The target was an ASCH domain-containing protein from Rhodobacterales.

Target sequence: MTNRHKMTFVNPTFHPGLNITVRHGDKWARLARIGDLIEIDGPEGVISAPVAGLLHCAEIADIPDGIMALEHDTDARNHTGLRRILDDIYGPTDSGLREVTVVFLTIE

Starting nanobody, numbered sequentially along its chain: QVQLVETGGGLVQAGGSLRLSCATSGFTISDYEMGWYRQAPGKERELVASILYADITDYADSVKGRFTISRDNAKNTISLEMNSLKPDDTAVYYCNIIPDSRRGPLNWGQGTQVTVSS

A model of the two together, with the target as the first chain:
């Protein structure tokens, strides 16, 4: 069964092809499946992007550099930038480690 | 058009309880991950509880077991039940949509003050 999900992006800067978005925790890893559709509600309308993959990491640093380059937000295309952004959204973690889920999206 | 209105804050003794409410308008909360944040003076805003539209929840370590986030899709409201309150829980509490990977907050309301006396 293909489910549809909604994600809000304040300033999406997707490139054609494979993108990632990184979410705090494991909620999206428990909810989404490969082949599900993400409805992206951005300033230029709603687009649908299939989930091409999911990667659950116990810590931001565990995301390979090559995967980081697929982040739609240029400020989040490295581990330091991603950590700063997520700390701004969620607050810093007690341990200094941040569990994350990488959601792979195909953009036309 | 989108509004977030936090209520339910107040002054309470340590060990007490409060229930916060977030009235939303202009969108359907079941379509979004929603969260409660708090900010004490001189500190960064931190997420304390979140709820995804499939009722999957998560909590900051500092509040686990004491706080419960819930939502009422029919009333378009999100609640935070806070039990066993501590002075360190003193803060302004805000609700919001939890964005993906973005700098800065979205659409913050006025918040509701929670003050826990020792």
């Amino acid at each position: 069964m293909t489910n549809r999900h909604k994600m809000t992006f304040v300033n999406p800067t997707f490139h054609p092809g494979l993108n990632i978005t990184v979410r705090h925790g494991d909620k999206w890893a428990r909810l989404a499946r490969i082949g599900d559709l993400i409805e992206i509600d951005g300033p230029e309308g709603v687009i649908s992007a299939p989930v091409a993959g999911l990667l659950h990491c116990a810590e931001i640093a565990d995301i390979p550099d090559g995967i980081m380059a697929l982040e739609h937000d240029t400020d989040a295309r490295n581990h330091t930038g991603l950590r700063r952004i997520l700390d701004d959204i969620y607050g810093p973690t007690d341990s200094g480690l941040r569990e994350v889920t990488v959601v792979f999206l195909t953009i036309e | 058009q989108v509004q977030l209105v936090e209520t339910g804050g107040g002054l309470v003794q340590a060990g007490g309880s409060l229930r916060l409410s977030c009235a939303t308008s202009g969108f359907t909360i079941s379509d979004y991950e929603m969260g409660w944040y708090r900010q004490a003076p001189g500190k960064e805003r931190e997420l304390v509880a979140s709820i995804l539209y499939a009722d999957i929840t998560d909590y900051a370590d500092s509040v686990k077991g004491r706080f419960t986030i819930s939502r009422d899709n029919a009333k378009n409201t999100i609640s935070l039940e806070m039990n066993s309150l501590k002075p360190d829980d003193t803060a302004v509490y805000y609700c919001n949509i939890i964005p993906d990977s973005r700098r800065g907050p979205l659409n913050w309301g006025q918040g509701t003050q929670v003050t826990v006396s020792s």

All structures and outcomes here came from computational prediction, not from experiments.

## Variant 1: Y32E, D58E

Mutating the binder at Y32E in CDR1 and D58E in CDR2 was predicted to be deleterious. An aromatic ring gave way to a negative charge, and an existing acid grew longer. Neither this variant nor the starting nanobody could be placed reliably on the target, so contacts could not explain the result. The start remained the working design.

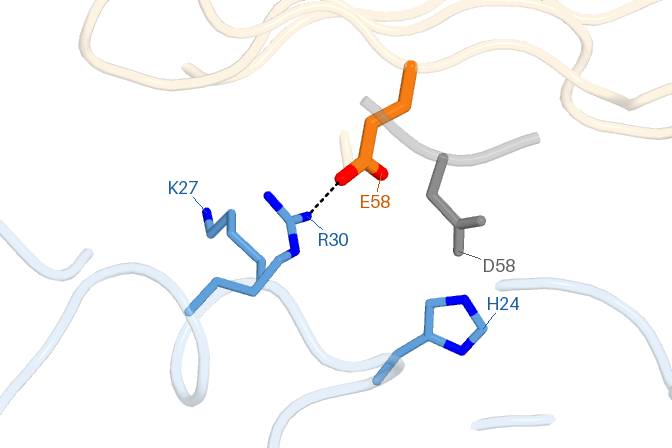
Binder mutation D58E near target H24, K27 and R30, with the old side chain gray, the new one orange and target residues blue. Dashes in these pictures mark polar contacts in a single prediction; the discussion ignores those that don't recur across predictions.

## Variant 2: D31S, Y32D, S50R, R103I

Together, D31S and Y32D in CDR1, S50R in CDR2 and R103I in CDR3 reduced predicted binding. They redistributed charge across all three loops, and the binding mode stayed uncertain.

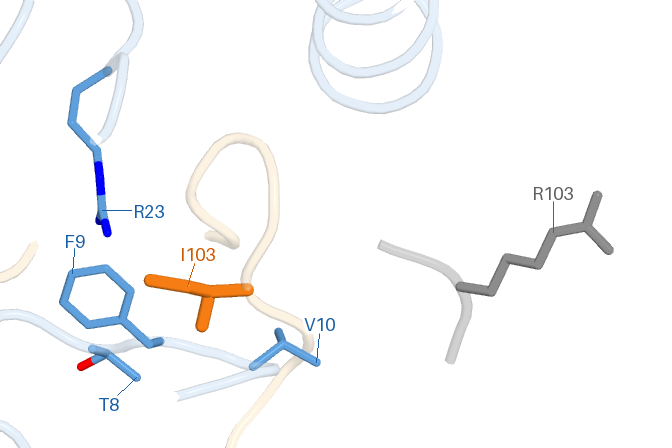
R103I near target T8, F9, V10 and R23, with the old binder overlaid on the new pose.

## Variant 3: Y32S, E33F

The CDR1 pair Y32S and E33F gave a poorer predicted binder. In effect, an aromatic ring moved one position along and replaced an acid, with no dependable structure to show the consequences.

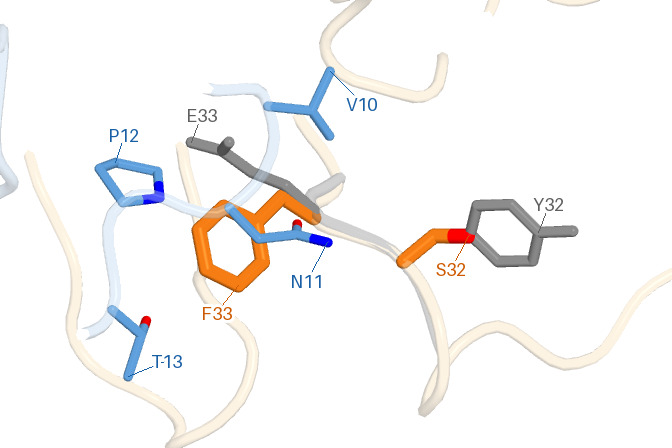
E33F and Y32S near target V10 to T13, with the old binder overlaid on the new pose.

## Variant 4: D31N, G104K

D31N in CDR1 with G104K in CDR3 was predicted to be roughly neutral. Removing an acid and adding a lysine made the binder more positive without settling its placement, and neither mutation was kept.

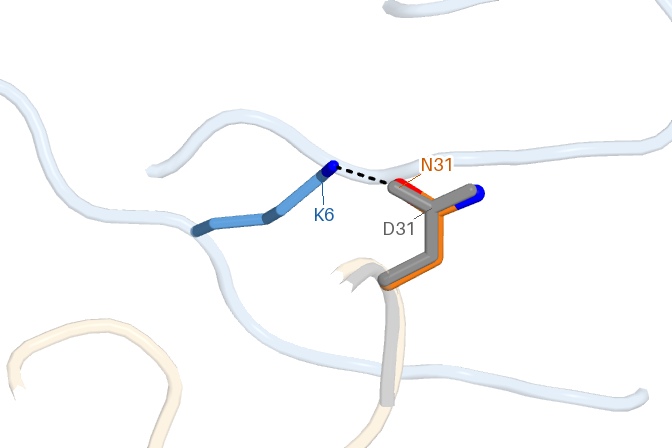
D31N near target K6, with the old binder overlaid on the new pose.

## Variant 5: Y53T, R102N

With Y53T in CDR2 and R102N in CDR3, the modelled interaction got weaker. Both replaced large side chains with small polar ones, but their effects could not be separated.

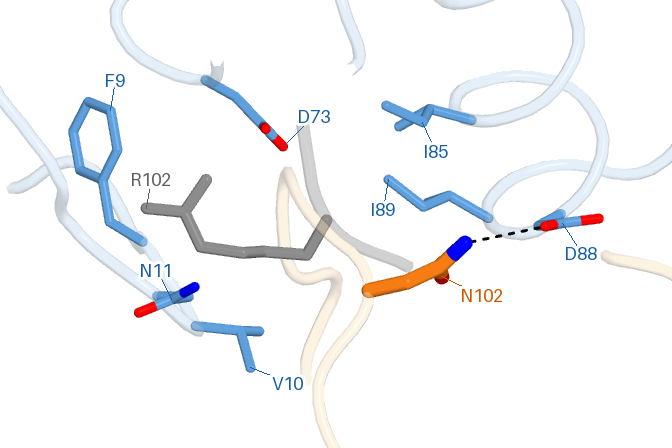
R102N near target F9, V10, I85 and I89.

## Variant 6: E33T, A54L, T57A, R102G

The combination of E33T in CDR1, A54L and T57A in CDR2, and R102G in CDR3 was expected to hurt. It removed charges of both signs and made CDR2 more hydrophobic. The complex was still too uncertain to interpret.

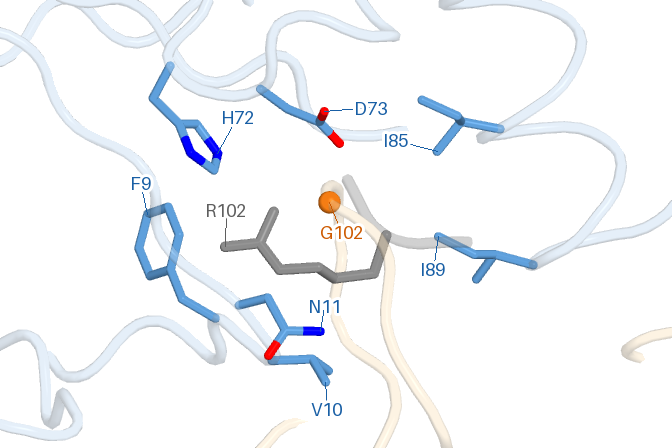
R102G near target V10, H72, D73 and I89.

## Variant 7: D31H, E33D, I98N, D100E

Predicted binding was reduced by D31H and E33D in CDR1 with I98N and D100E in CDR3. The acid swaps preserved charge but changed reach, while I98N made a hydrophobic position polar. No single cause could be identified.

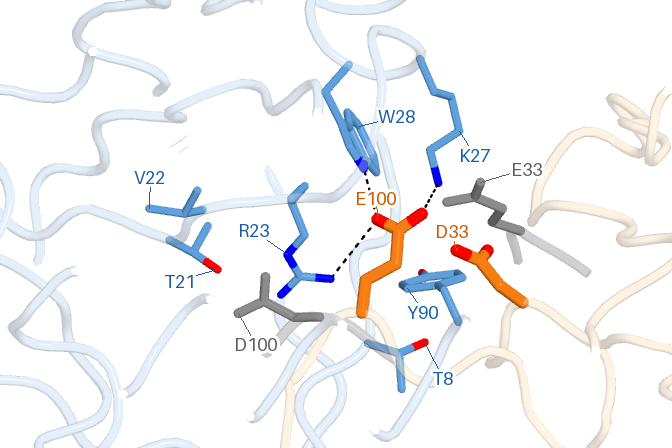
D100E and E33D near target T8, T21, R23 and K27.

## Variant 8: I56R, R102Y

I56R in CDR2 plus R102Y in CDR3 made a poorer predicted binder. A positive charge moved from one loop to the other, again without a trustworthy model of the interface.

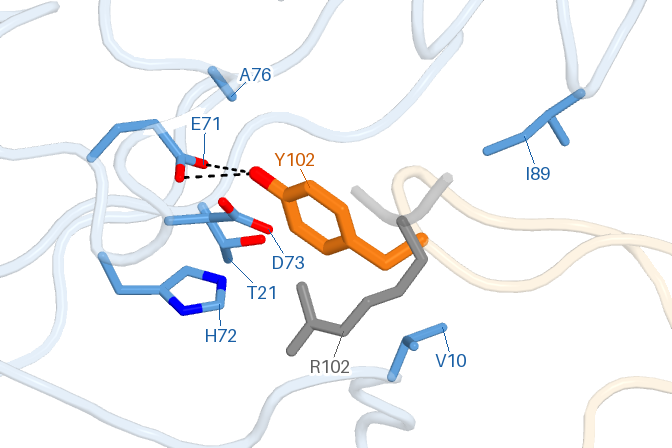
R102Y near target V10, E71, H72 and I89.

## Variant 9: Y53F

Y53F in CDR2 was predicted to be deleterious. Only a hydroxyl group was removed, which suggested that it mattered in this background, although no partner could be assigned to it.

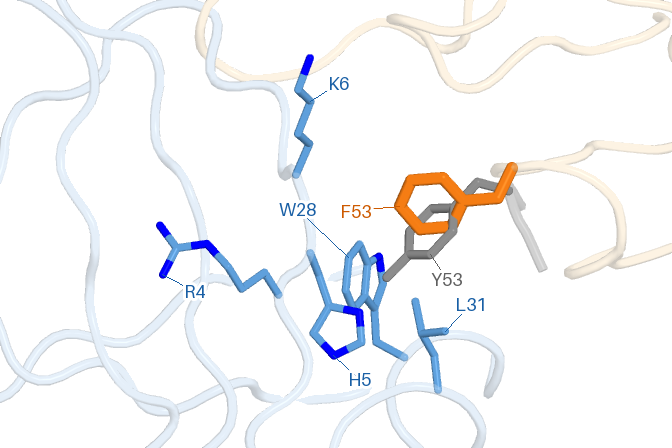
Y53F near target H5, K6, W28 and L31.

## Variant 10: I56R

On its own, I56R weakened the modelled interaction. Replacing this branched hydrophobic CDR2 residue with a long, charged one was therefore unfavorable even without R102Y. The structural reason remained unclear.

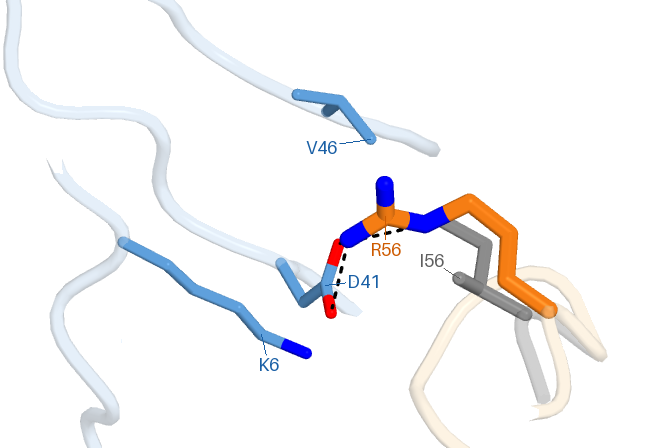
I56R near target K6, D41 and V46, with the old binder overlaid on the new pose.

## Variant 11: A54L

A54L alone was expected to hurt. Extra bulk may have been awkward at this CDR2 position, but there were no reliable contacts to check. The working design was still the starting sequence.

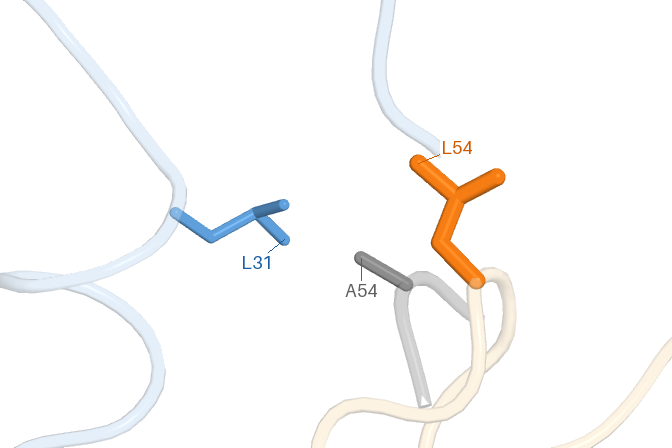
A54L near target L31.

## Variant 12: P99A

P99A in CDR3 was predicted to be beneficial, and this variant became the working design. The nanobody now took up a credible position, with its A99 resting against target T8. Next to it, binder D100 formed backbone-to-backbone hydrogen bonds with target T8 and V10.

Proline restricts backbone geometry and lacks an amide hydrogen. Replacing it may have let CDR3 lie along the target strand that carries T8, though the uncertain starting structure allowed no direct comparison.

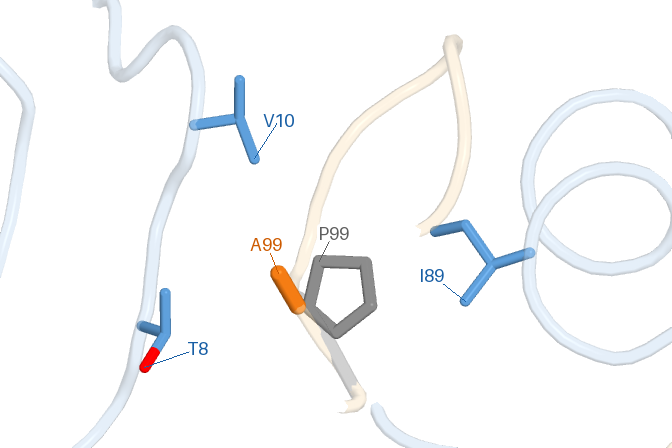
P99A near target T8, V10 and I89.

## Variant 13: T57D, D100I

T57D in CDR2 and D100I in CDR3 improved predicted binding, and both were carried forward. Binder position 57 hydrogen-bonded to target R30 through its backbone before and after. The new acid may also have suited that arginine's positive charge, although no salt bridge appeared.

Besides its backbone bonds, binder D100 had lain against target F9 and hydrogen-bonded to T21 and H72, while sitting close to the similarly charged E71. I100 only grazed target V10, and binder A99 lost its contact with T8. Relief of charge repulsion was one possible benefit, but with so much lost, the contacts did not readily explain the gain.

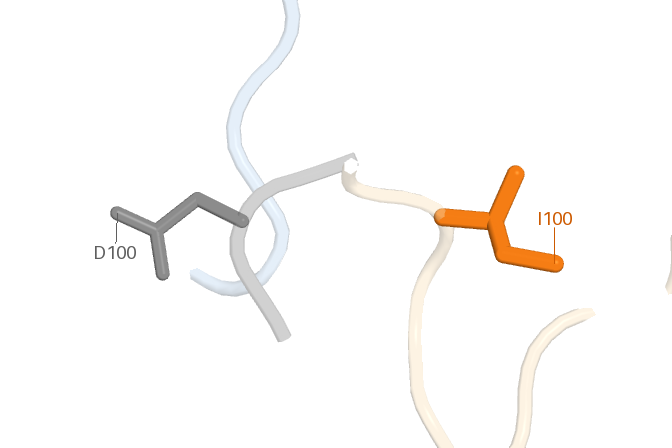
D100I, with the old binder overlaid on the new pose and no target residue near enough to draw.

## Variant 14: I56Y, I100L

I56Y in CDR2 with I100L in CDR3 produced a far poorer predicted binder. Binder I56 had nestled against K27, R30 and L31 on a target helix, whereas the variant had no well-defined binding mode. The hydrocarbon stems of lysine and arginine can join leucine in a surface suited to an aliphatic residue. Tyrosine may have been too large there, but a contribution from I100L could not be excluded.

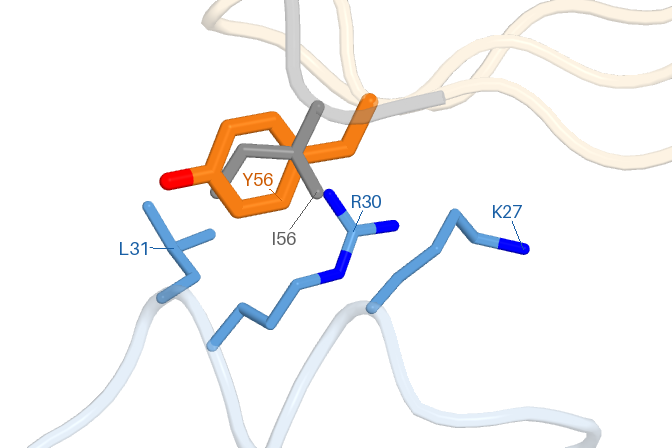
I56Y near target K27, R30 and L31.

## Variant 15: E33Y, S50E, I56Q, I100M

The modelled interaction got much weaker with E33Y in CDR1, S50E and I56Q in CDR2, and I100M in CDR3. In the working design, target K27 was held by a salt bridge from binder E33, a hydrogen bond from S50 and packing from I56. The variant changed all of these partners and could no longer be positioned with confidence. Disruption around K27 was a plausible cause, since I100 had made little contact.

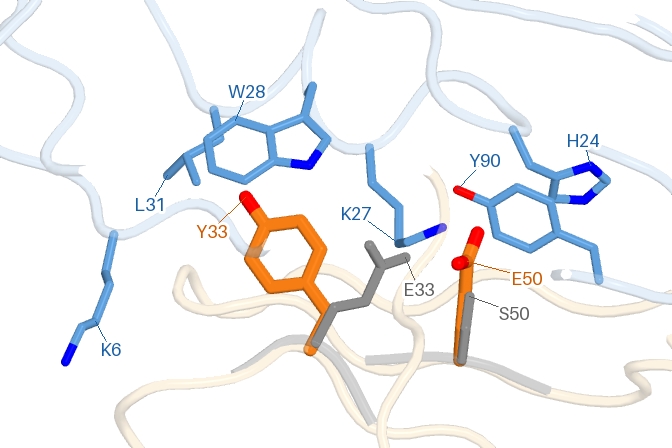
E33Y and S50E near target H24, K27, W28 and Y90, with the variant overlaid on the earlier design's pose.

## Variant 16: Y53G, I56V, I100D, R102Y

Y53G and I56V in CDR2, together with I100D and R102Y in CDR3, were expected to help, and all entered the working design. Binder Y53 had hydrogen-bonded to target H5 and leaned on H5 and L31, whereas G53 made no consistent contact. The smaller V56 preserved the packing against target K27, R30 and L31.

The restored D100 paired its backbone with that of target T8, lay against F9 and hydrogen-bonded to T21, though it was again near E71. Binder Y102, like the arginine before it, only brushed the target.

Elsewhere, binder Y32 gained packing against target K6 and a hydrogen bond to D41, and binder E33 gained a salt bridge to target R23. Trimming CDR2 may have let CDR1 settle closer, but no mutation could be credited individually.

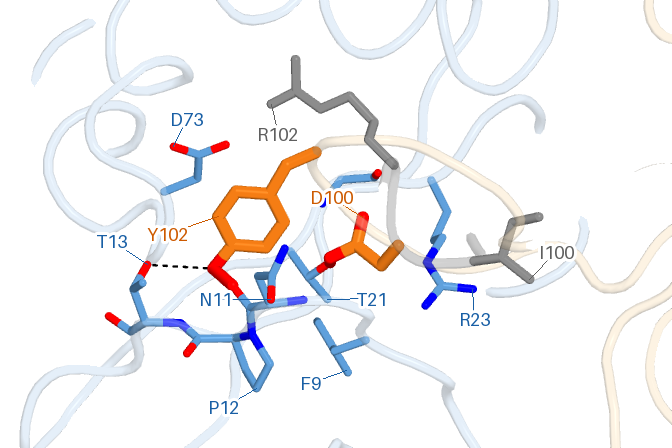
I100D and R102Y near target F9, N11, T21 and R23, with the old binder overlaid on the new pose.

## Variant 17: S101G

S101G in CDR3 reduced predicted binding. The serine had made only glancing contact with target H72, I85 and I89, and the glycine was similarly peripheral at V10 and I89, so contacts explained little. Glycine may have made the loop too flexible beside D100.

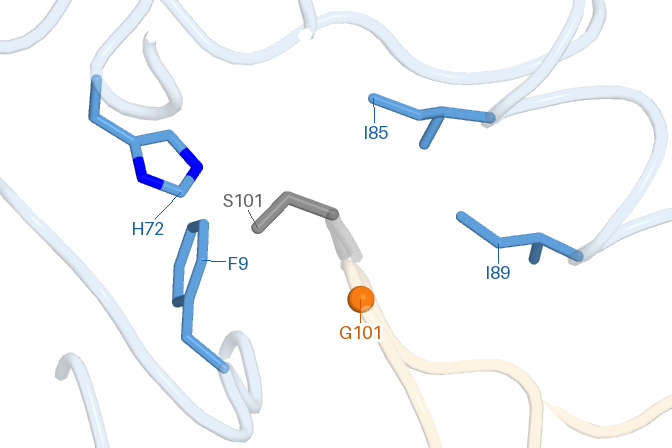
S101G near target F9, H72, I85 and I89.

## Variant 18: D31E, S50Q

D31E in CDR1 and S50Q in CDR2 were predicted to be strongly deleterious as a pair. Binder E31 still touched target K6 but lacked the salt bridge made by D31, a reminder that conserving charge need not conserve geometry.

Binder S50 had packed against target K27 and hydrogen-bonded to it, whereas Q50 merely skimmed H24, K27 and Y90. Binder V56 also lost contact with target R30 and L31, and D57 lost its backbone bond to R30. The longer glutamine may have pushed CDR2 away from the helix.

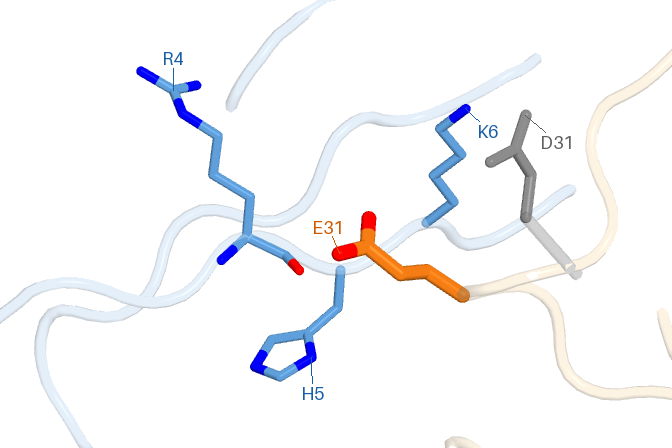
D31E near target R4, H5 and K6.

## Variant 19: Y32E, S50N, V56I, I98S

Predicted binding was greatly reduced by Y32E in CDR1, S50N and V56I in CDR2, and I98S in CDR3. Binder E32 formed a salt bridge with target K6 and a hydrogen bond to T8, but the tyrosine's bond to D41 disappeared. Binder D31 lost its own bridge to K6, suggesting that the neighboring acids competed for the lysine.

Binder N50 stayed against target K27 without the serine's hydrogen bond, and I56 kept the valine's partners. Binder S98 still met target Y90, presumably with less hydrophobic surface than isoleucine. Nearby, binder A99 lost contact with T8, while S101 gained a hydrogen bond to target E71. The new polar contacts apparently did not offset the losses.

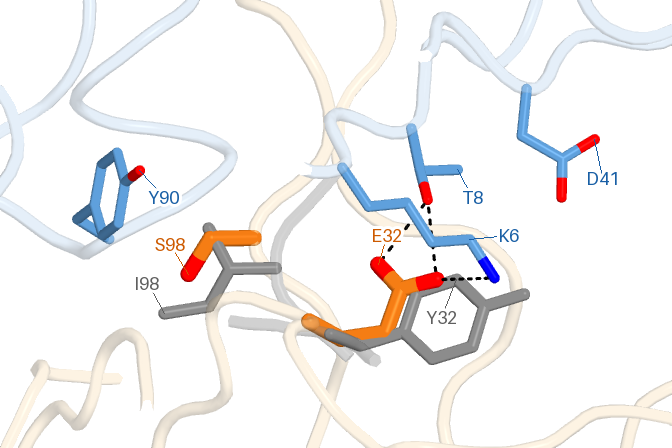
Y32E and I98S near target K6, T8, D41 and Y90.

## The final design

Variant 16 was the best design, differing from the start by Y53G, I56V, T57D, P99A and R102Y. It was a far better predicted binder than the starting nanobody, with an interface modelled at moderate confidence.

Final sequence: QVQLVETGGGLVQAGGSLRLSCATSGFTISDYEMGWYRQAPGKERELVASILGADVDDYADSVKGRFTISRDNAKNTISLEMNSLKPDDTAVYYCNIIADSYRGPLNWGQGTQVTVSS

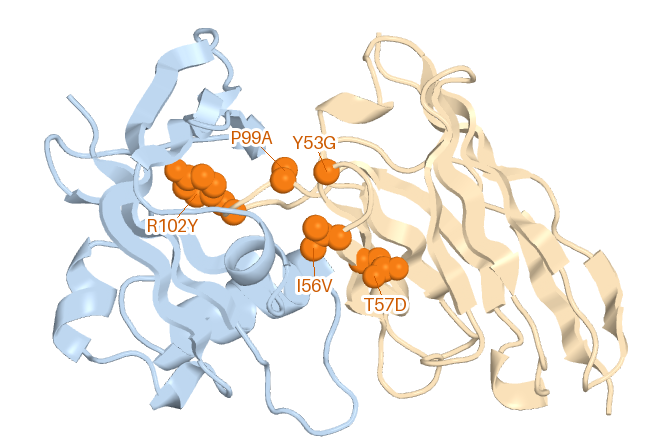
The whole final complex, with the target pale blue, the binder pale orange and side chains that differ from the start as orange spheres.

The predictions favored acids of the right length facing the target's basic residues: binder D31 for K6, and E33 for R23 and K27. Between these acids, binder Y32 offered a ring to target K6 and a hydrogen bond to D41. At the target helix, the favored binder had a small hydrogen-bonding S50, aliphatic L52 and V56, and a backbone bond from position 57 to R30.

In CDR3, the clearest preference was alanine over proline at 99, beside target T8. Binder D100 paired with that strand, although isoleucine also appeared there in an improved variant. Hydrophobic I98 and framework residues Y37 and L47 lay against target Y90.

Among single binder mutations, the predictions disfavored Y53F, A54L and I56R in the starting sequence, and S101G in the final one. More tentatively, because the evidence came from combined mutations, they argued against enlarging S50, placing aromatic or polar residues at 56, and disturbing the CDR1 salt bridges.